Q: The target is a flavin reductase family protein: MSSSQSFRDAMSLYPTGVTVVTAYHDGKAYGITANSFASVSLEPPLVLWSVSRAAGRADIFRNAMSFAICFLSKDQADIAQHCAENDGLPAGQWSENRYGFPVIDGACVVLDCRQHAIHPGGDHDIIVGEVVGITVNDGAGALTFHRRDYGRLD

The starting design is an 89-residue minibinder: SEEEEEEENSKKEYKRLKRVLKNFEEAYEEFLENGLDEESEKEVEEFYELSELQMLNVIRTGPKKLRKKVIKLLKKMLKIKKKFLKKKQ

Predicted starting complex, target first:
């Protein structure tokens, strides 16, 4: 087993939530599934996620001054899979919020973010966002990712 | 064609940002109607910040013709922000 395979195997044992990070680019809404989300700071309110430099969408998110982070709810594994495999958002399952952000309908939390900083992280870029808007849909539960499988918390 | 797609995408972006401006204008009107209360004040502040981000993102990355149109939208927002800041005092 290569050292890369051993690393990925170990990382798969750390359970996470699942997000879709969204942004507009040239009139089209894009999304990318990420489980690398973490909170960073309370004051100012900062969060992070990372994007692979090899991803075709990487430039869109590296250059987005505004983006949303959508915590997927317990019933949204299909959306997570779609945004892992496709650049665009799934038809009929996202909308423009009143601030003009593209957001996943039914997500349990939406964070409207301003890009705060980007840091190199090996083969990824670490994107830090300042949270400027929060929407919570309490009772939607949470989608999880563990052992390379989607799970759920009520 | 690529030219037709770019023009259609620019029209979509401009329409989106016009909606954002309209929603910001409505938030300001509500602030005035609610007697300049603290809750409406916070709403206007948040709306301006988020709306400005949308405008600046397109200004930085969009086609030249679209950028010119969006700069005009941003100028309208700035005029409203100036009025808001005066009433806040």
């Amino acid at each position: 087993m290569s050292s890369s395979q051993s690393f990925r195997d170990a990382m798969s044992l750390y359970p996470t939530g699942v997000t879709v990070v969204t942004a507009y680019h040239d009139g089209k809404a894009y999304g990318i599934t990420a489980n690398s989300f973490a909170s960073v700071s309370l004051e100012p309110p900062l969060v992070l996620w990372s994007v692979s430099r090899a991803a075709g969408r990487a430039d869109i998110f590296r250059n987005a001054m505004s983006f949303a982070i959508c915590f997927l709810s317990k019933d949204q594994a299909d959306i997570a899979q779609h945004c892992a495999e496709n650049d665009g958002l799934p038809a009929g399952q996202w909308s423009e919020n009143r601030y003009g952000f593209p957001v996943i309908d039914g997500a349990c939390v939406v964070l409207d973010c301003r890009q705060h900083a980007i840091h190199p992280g090996g083969d990824h870029d670490i994107i830090v966002g300042e949270v400027v808007g929060i929407t919570v849909n309490d009772g939607a539960g949470a989608l999880t990712f563990h052992r390379r499988d989607y799970g759920r918390l009520d | 064609s690529e030219e037709e797609e770019e023009e259609e995408n620019s029209k979509k972006e401009y329409k989106r940002l016009k909606r954002v401006l309209k929603n910001f204008e409505e938030a300001y009107e509500e602030f005035l109607e609610n007697g300049l209360d603290e809750e409406s004040e916070k709403e206007v502040e948040e709306f301006y910040e988020l709306s400005e981000l949308q405008m600046l993102n397109v200004i930085r990355t969009g086609p030249k013709k679209l950028r010119k149109k969006v700069i005009k939208l941003l100028k309208k927002m700035l005029k409203i922000k100036k009025k808001f800041l005066k009433k806040k005092q």

Where do they meet?

A: Binder helix 1 lies along target Y24, D26, G27 and the stretch from E96 to G100. Helix 2 crosses target Y99, F101, V132 and R114, reaching N63 through S66. All structures and binding effects here are predictions, and nothing has been measured.

Q: What does E46→D do to the binder?

A: E46, on helix 2, only grazes target Y99, V132 and G133. Predicted binding is essentially unchanged, so the start remains the working design. The shorter aspartate has no lasting contact, and binder E43 loses its salt bridge to target R98, apparently at little cost.

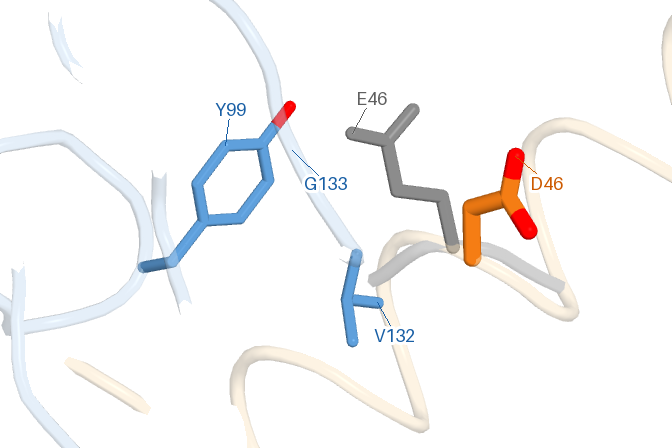
E46→D is shown near target Y99, V132 and G133, with the old side chain gray, the new one orange and target residues blue. The close-ups each come from a single predicted structure, whose polar contacts are dashed; some don't hold up in repeat predictions, and the text doesn't count them.

Q: And N34→G?

A: N34, on helix 1, has no regular partner on the target. The calculation is indifferent, and the change is left out. Glycine makes no steady contact either, which probably explains the result.

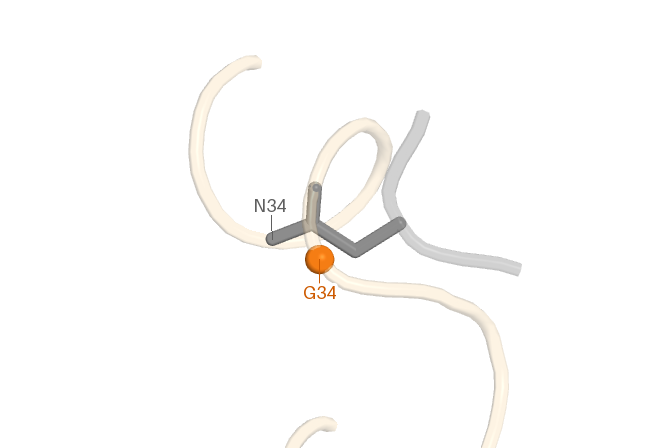
N34→G is shown with no target residue close enough to draw.

Q: What about E13→W with L53→V?

A: Binder E13 rests against target D26 and G27, hydrogen-bonding to the G27 backbone, while L53 leans on target R114. The modelled interaction gets much weaker, and both changes are dropped. Tryptophan adds contact with target Y24 but loses the hydrogen bond, and binder N9 stops packing against D26. Valine touches target S66 and R114. The large ring may suit the loop poorly, though this pair cannot separate the effects.

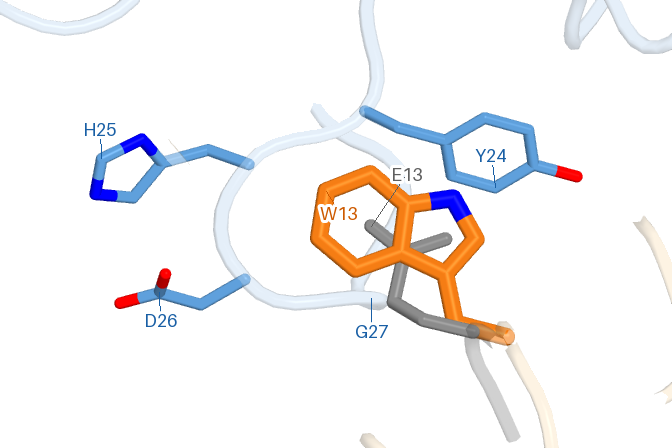
E13→W is shown with target Y24, H25, D26 and G27.

Q: How do N9→Y and E49→M fare?

A: Binder N9 touches target D26 and hydrogen-bonds to its backbone. E49 forms a salt bridge with target R114 and touches V132, but sits near the like-charged E130. Predicted binding is reduced, so neither is kept. Tyrosine merely brushes target D26 and K28, and methionine retains only V132. Losing either polar interaction could be responsible.

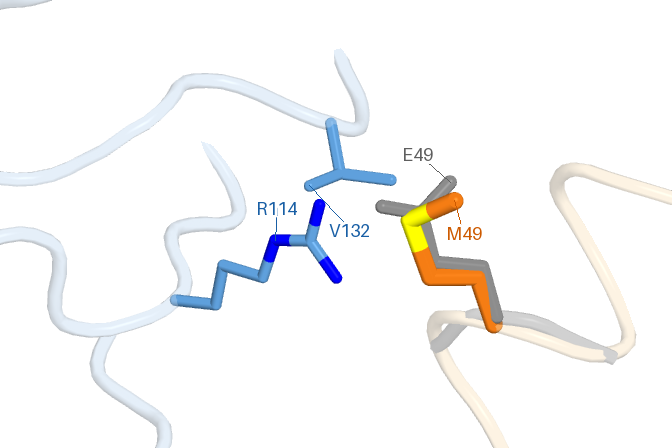
E49→M is shown beside target R114 and V132.

Q: What happens with R19→P and E49→D?

A: Binder R19 pairs with target E96, as E49 does with target R114. The combination is disfavored by the calculation and set aside. Proline has no steady contact, and aspartate hardly reaches R114. Both salt bridges disappear, and proline tends to disrupt helices, so there are several plausible causes.

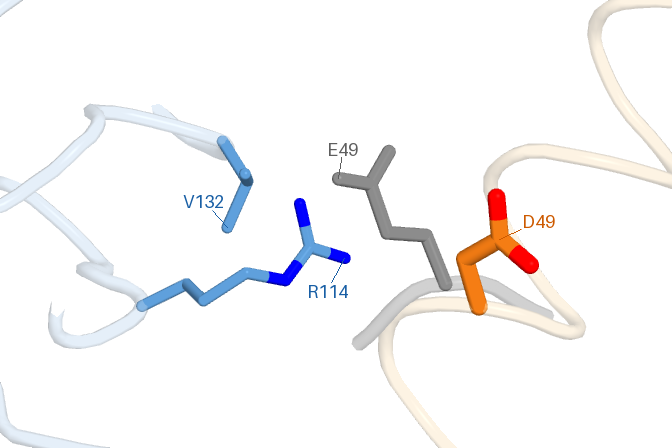
E49→D is shown beside target R114 and V132.

Q: And E13→Y by itself?

A: This replaces the glutamate bonded to the backbone of target G27. It is predicted to destabilize the complex greatly, so E13 stays. Tyrosine lies against target Y24 and G27 without that bond, and binder N9 again loses its packing against target D26. Aromatic bulk seems a poor substitute for a polar contact with this loop.

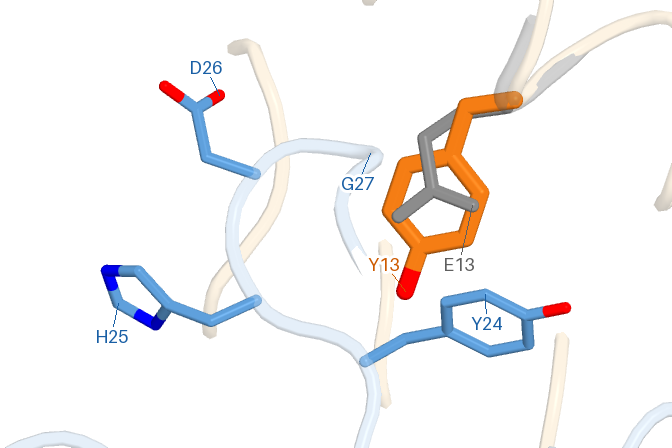
E13→Y is shown with target Y24, H25, D26 and G27.

Q: What comes of R19→K with E43→Q?

A: Binder R19 and E43 form salt bridges with target E96 and R98, respectively. The modelled interaction stays about as strong, and the working design stands. Lysine scarcely reaches E96, and glutamine has no stable contact. However, binder R16 now bridges to E96 and binder E30 to R98, so other charges may compensate.

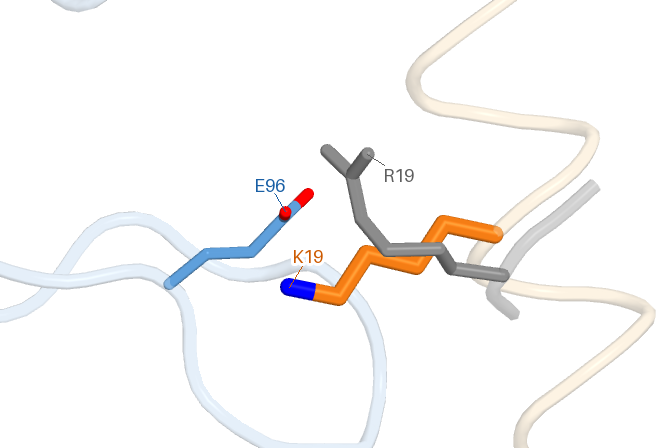
R19→K is shown with target E96.

Q: What does L53→A do?

A: The leucine, on helix 2, sits against target R114. Predicted binding is greatly improved, and this becomes the working design. Alanine touches target S66 instead, and binder L50 gains contact with target D112. A small, helix-friendly side chain probably lets the helix settle better against the target's strands. Valine is also smaller than leucine, but E13→W may mask any benefit in that design.

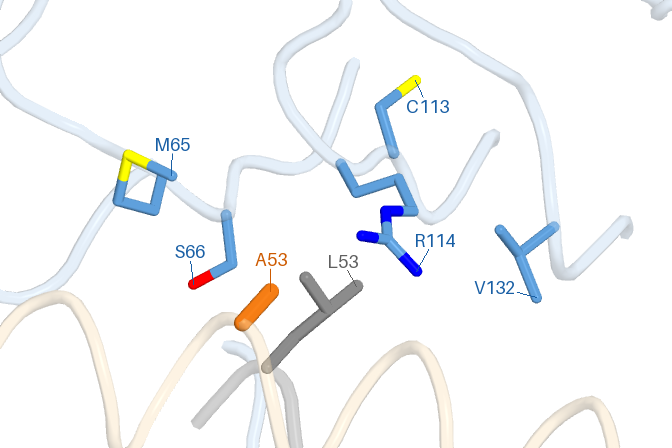
L53→A is shown among target M65, S66, C113, R114 and V132.

Q: How about E5→D and E13→D?

A: In the working design, E5 forms a salt bridge with target K28, and E13 touches target G27 and bonds to its backbone. Predicted binding is about the same, and neither is adopted. D5 loses the bridge, while D13 keeps the hydrogen bond. That fits the idea that position 13 suits a modest polar side chain better than a ring.

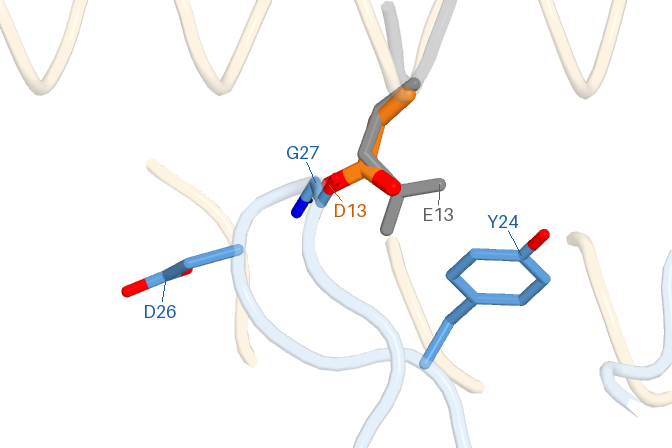
E13→D is shown with target Y24, D26 and G27.

Q: And E49→I together with N57→D?

A: Binder E49 now touches target V132 and remains near E130, without its earlier bridge to R114. N57 contacts target M65 and hydrogen-bonds to its backbone. The modelled interaction gets stronger, and both changes join A53 in the working design.

Isoleucine nestles against target R114 and V132 and removes a likely repulsion from E130. Aspartate touches target A64 and M65, and accepts hydrogen bonds from the M65 and S66 backbones and the S66 side chain, an arrangement well suited to a carboxylate. Either change, or both, could supply the gain.

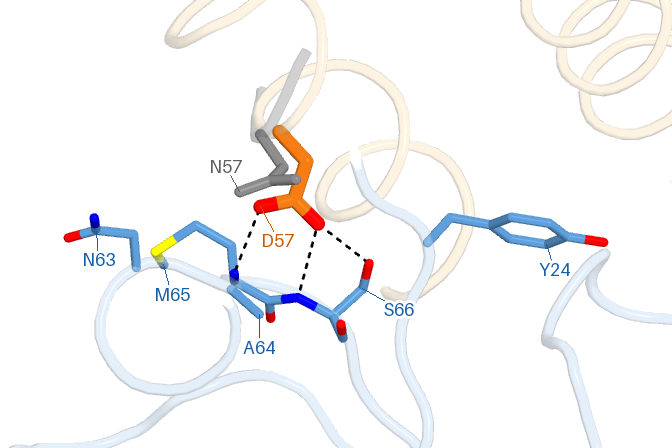
N57→D is shown with target Y24, N63, A64, M65 and S66.

Q: What about E29→K with F47→Y?

A: Binder E29 has no lasting target contact, while F47 lies against target R98 and Y99. The calculation shows no real preference, so the working design holds. Lysine also finds no partner, and tyrosine keeps both contacts, suggesting that its hydroxyl adds little.

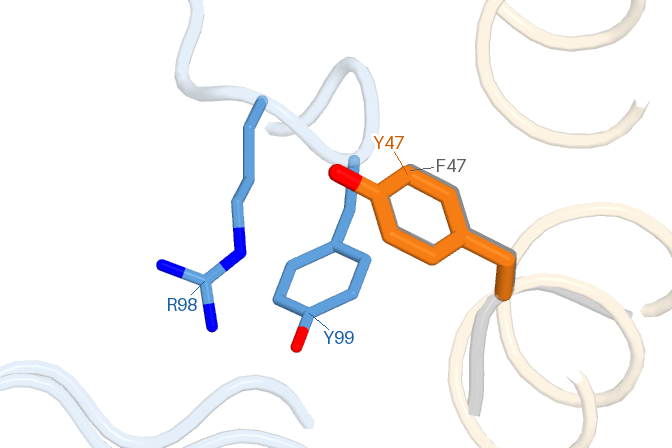
F47→Y is shown against target R98 and Y99.

Q: And if F47→Y comes with E46→Q?

A: Binder E46 now hydrogen-bonds to target Y99 and touches V132, with F47 still against target R98 and Y99. Predicted binding is again practically unchanged, and neither is carried forward. All those contacts persist, and glutamine adds a hydrogen bond to the V132 backbone. The contacts do not explain why that brings no gain.

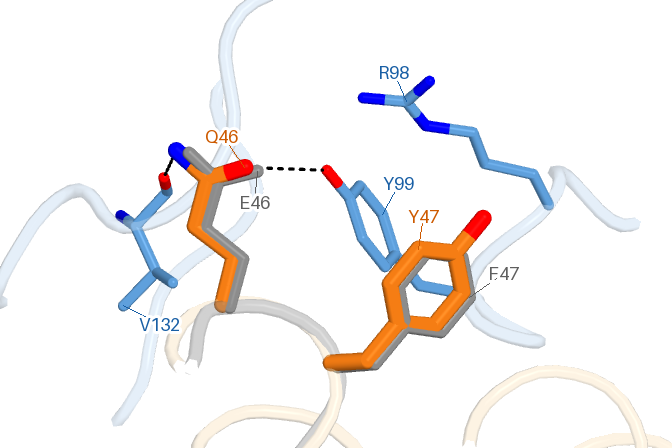
E46→Q and F47→Y are shown with target R98, Y99 and V132.

Q: What is the effect of R16→T?

A: Binder R16 stretches across target Y24 and E96 and hydrogen-bonds to the G100 backbone. The change is predicted to destabilize the complex, so arginine stays. Threonine bonds to E96 and touches G100, but loses Y24 and the backbone bond. Arginine's reach probably matters, since new polar contacts elsewhere do not make up the loss.

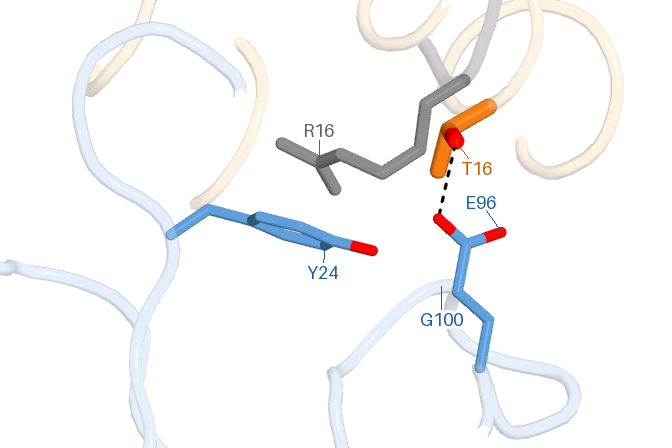
R16→T is shown with target Y24, E96 and G100.

Q: How does the design with R19→S and D57→H do?

A: Binder R19 pairs with target E96, and D57 holds the hydrogen bonds to target M65 and S66. This design is strongly disfavored by the calculation and discarded. Serine loses the salt bridge. Histidine still touches M65 but bonds instead to target H25 and the Y24 and N63 backbones, while binder R16 loses its bond to target G100. Disrupting the aspartate's network is a plausible cause, though the changes are not separated.

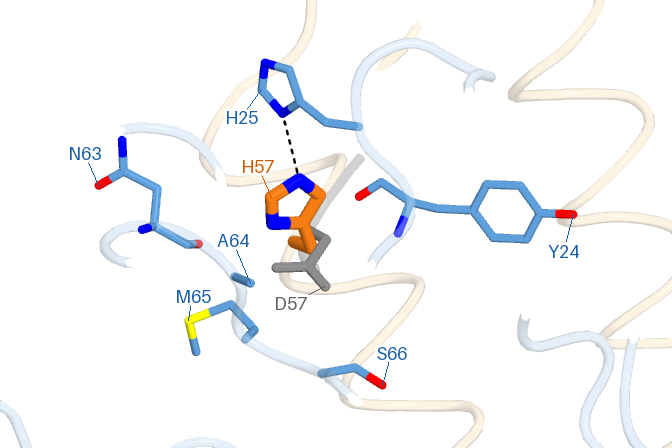
D57→H is shown with target Y24, H25 and N63 through S66.

Q: And R60→W?

A: Binder R60 hydrogen-bonds to the backbone of target N63 and rests on M65. The modelled interaction gets weaker, and arginine is retained. Tryptophan keeps M65 but loses the bond, and binder A53 loses its own contact with M65. The rigid ring may be unable to do both jobs of the flexible arginine.

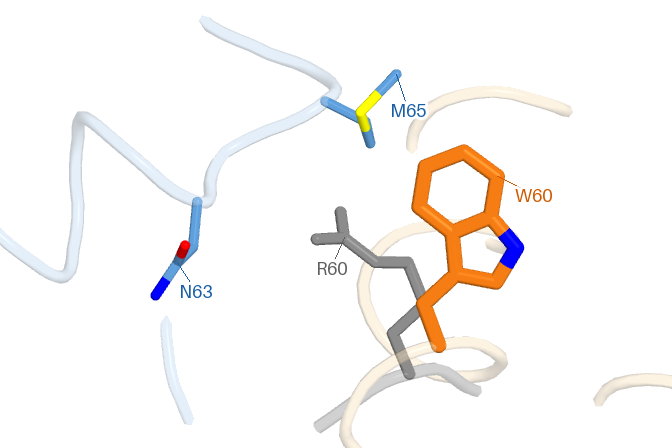
R60→W is shown with target N63 and M65.

Q: Which design is best overall?

A: The one carrying E49→I, L53→A and N57→D, whose predicted binding is greatly improved over the start and whose interface is modelled with confidence.

Its sequence is: SEEEEEEENSKKEYKRLKRVLKNFEEAYEEFLENGLDEESEKEVEEFYILSEAQMLDVIRTGPKKLRKKVIKLLKKMLKIKKKFLKKKQ

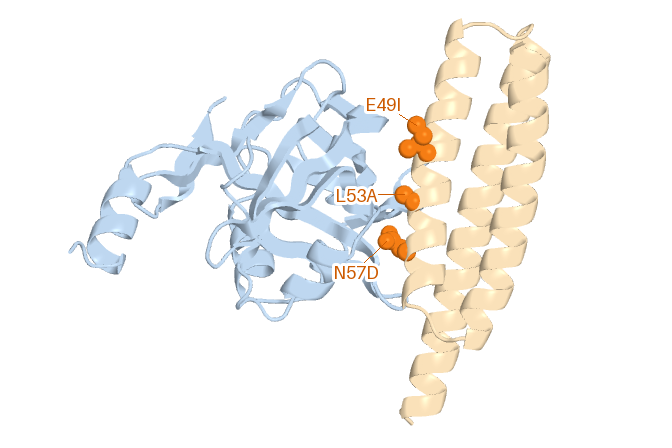
The whole final complex is shown with the target pale blue, the binder pale orange and the side chains that differ from the start as orange spheres.

Q: What does this target want from a binder?

A: On helix 2, the predictions most clearly favor a small residue at 53, facing target M65 and S66. They also favor, as a pair, hydrophobic isoleucine at 49 against target R114 and V132, and aspartate at 57 bonding to M65 and S66. Either phenylalanine or tyrosine serves at 47. Binder L50 and Q54 contact target Y99 and F101, although neither is varied.

Around that core, the predictions favor long arginines at 16 and 60 and an acidic residue at 13, all able to hydrogen-bond to the target backbone. They disfavor aromatic rings at 13, tryptophan at 60 and threonine at 16. Proline or serine at 19 and histidine at 57 are suspect, but appear only alongside other changes. The outer salt bridges look more negotiable, and extra contacts alone do not ensure better predicted binding.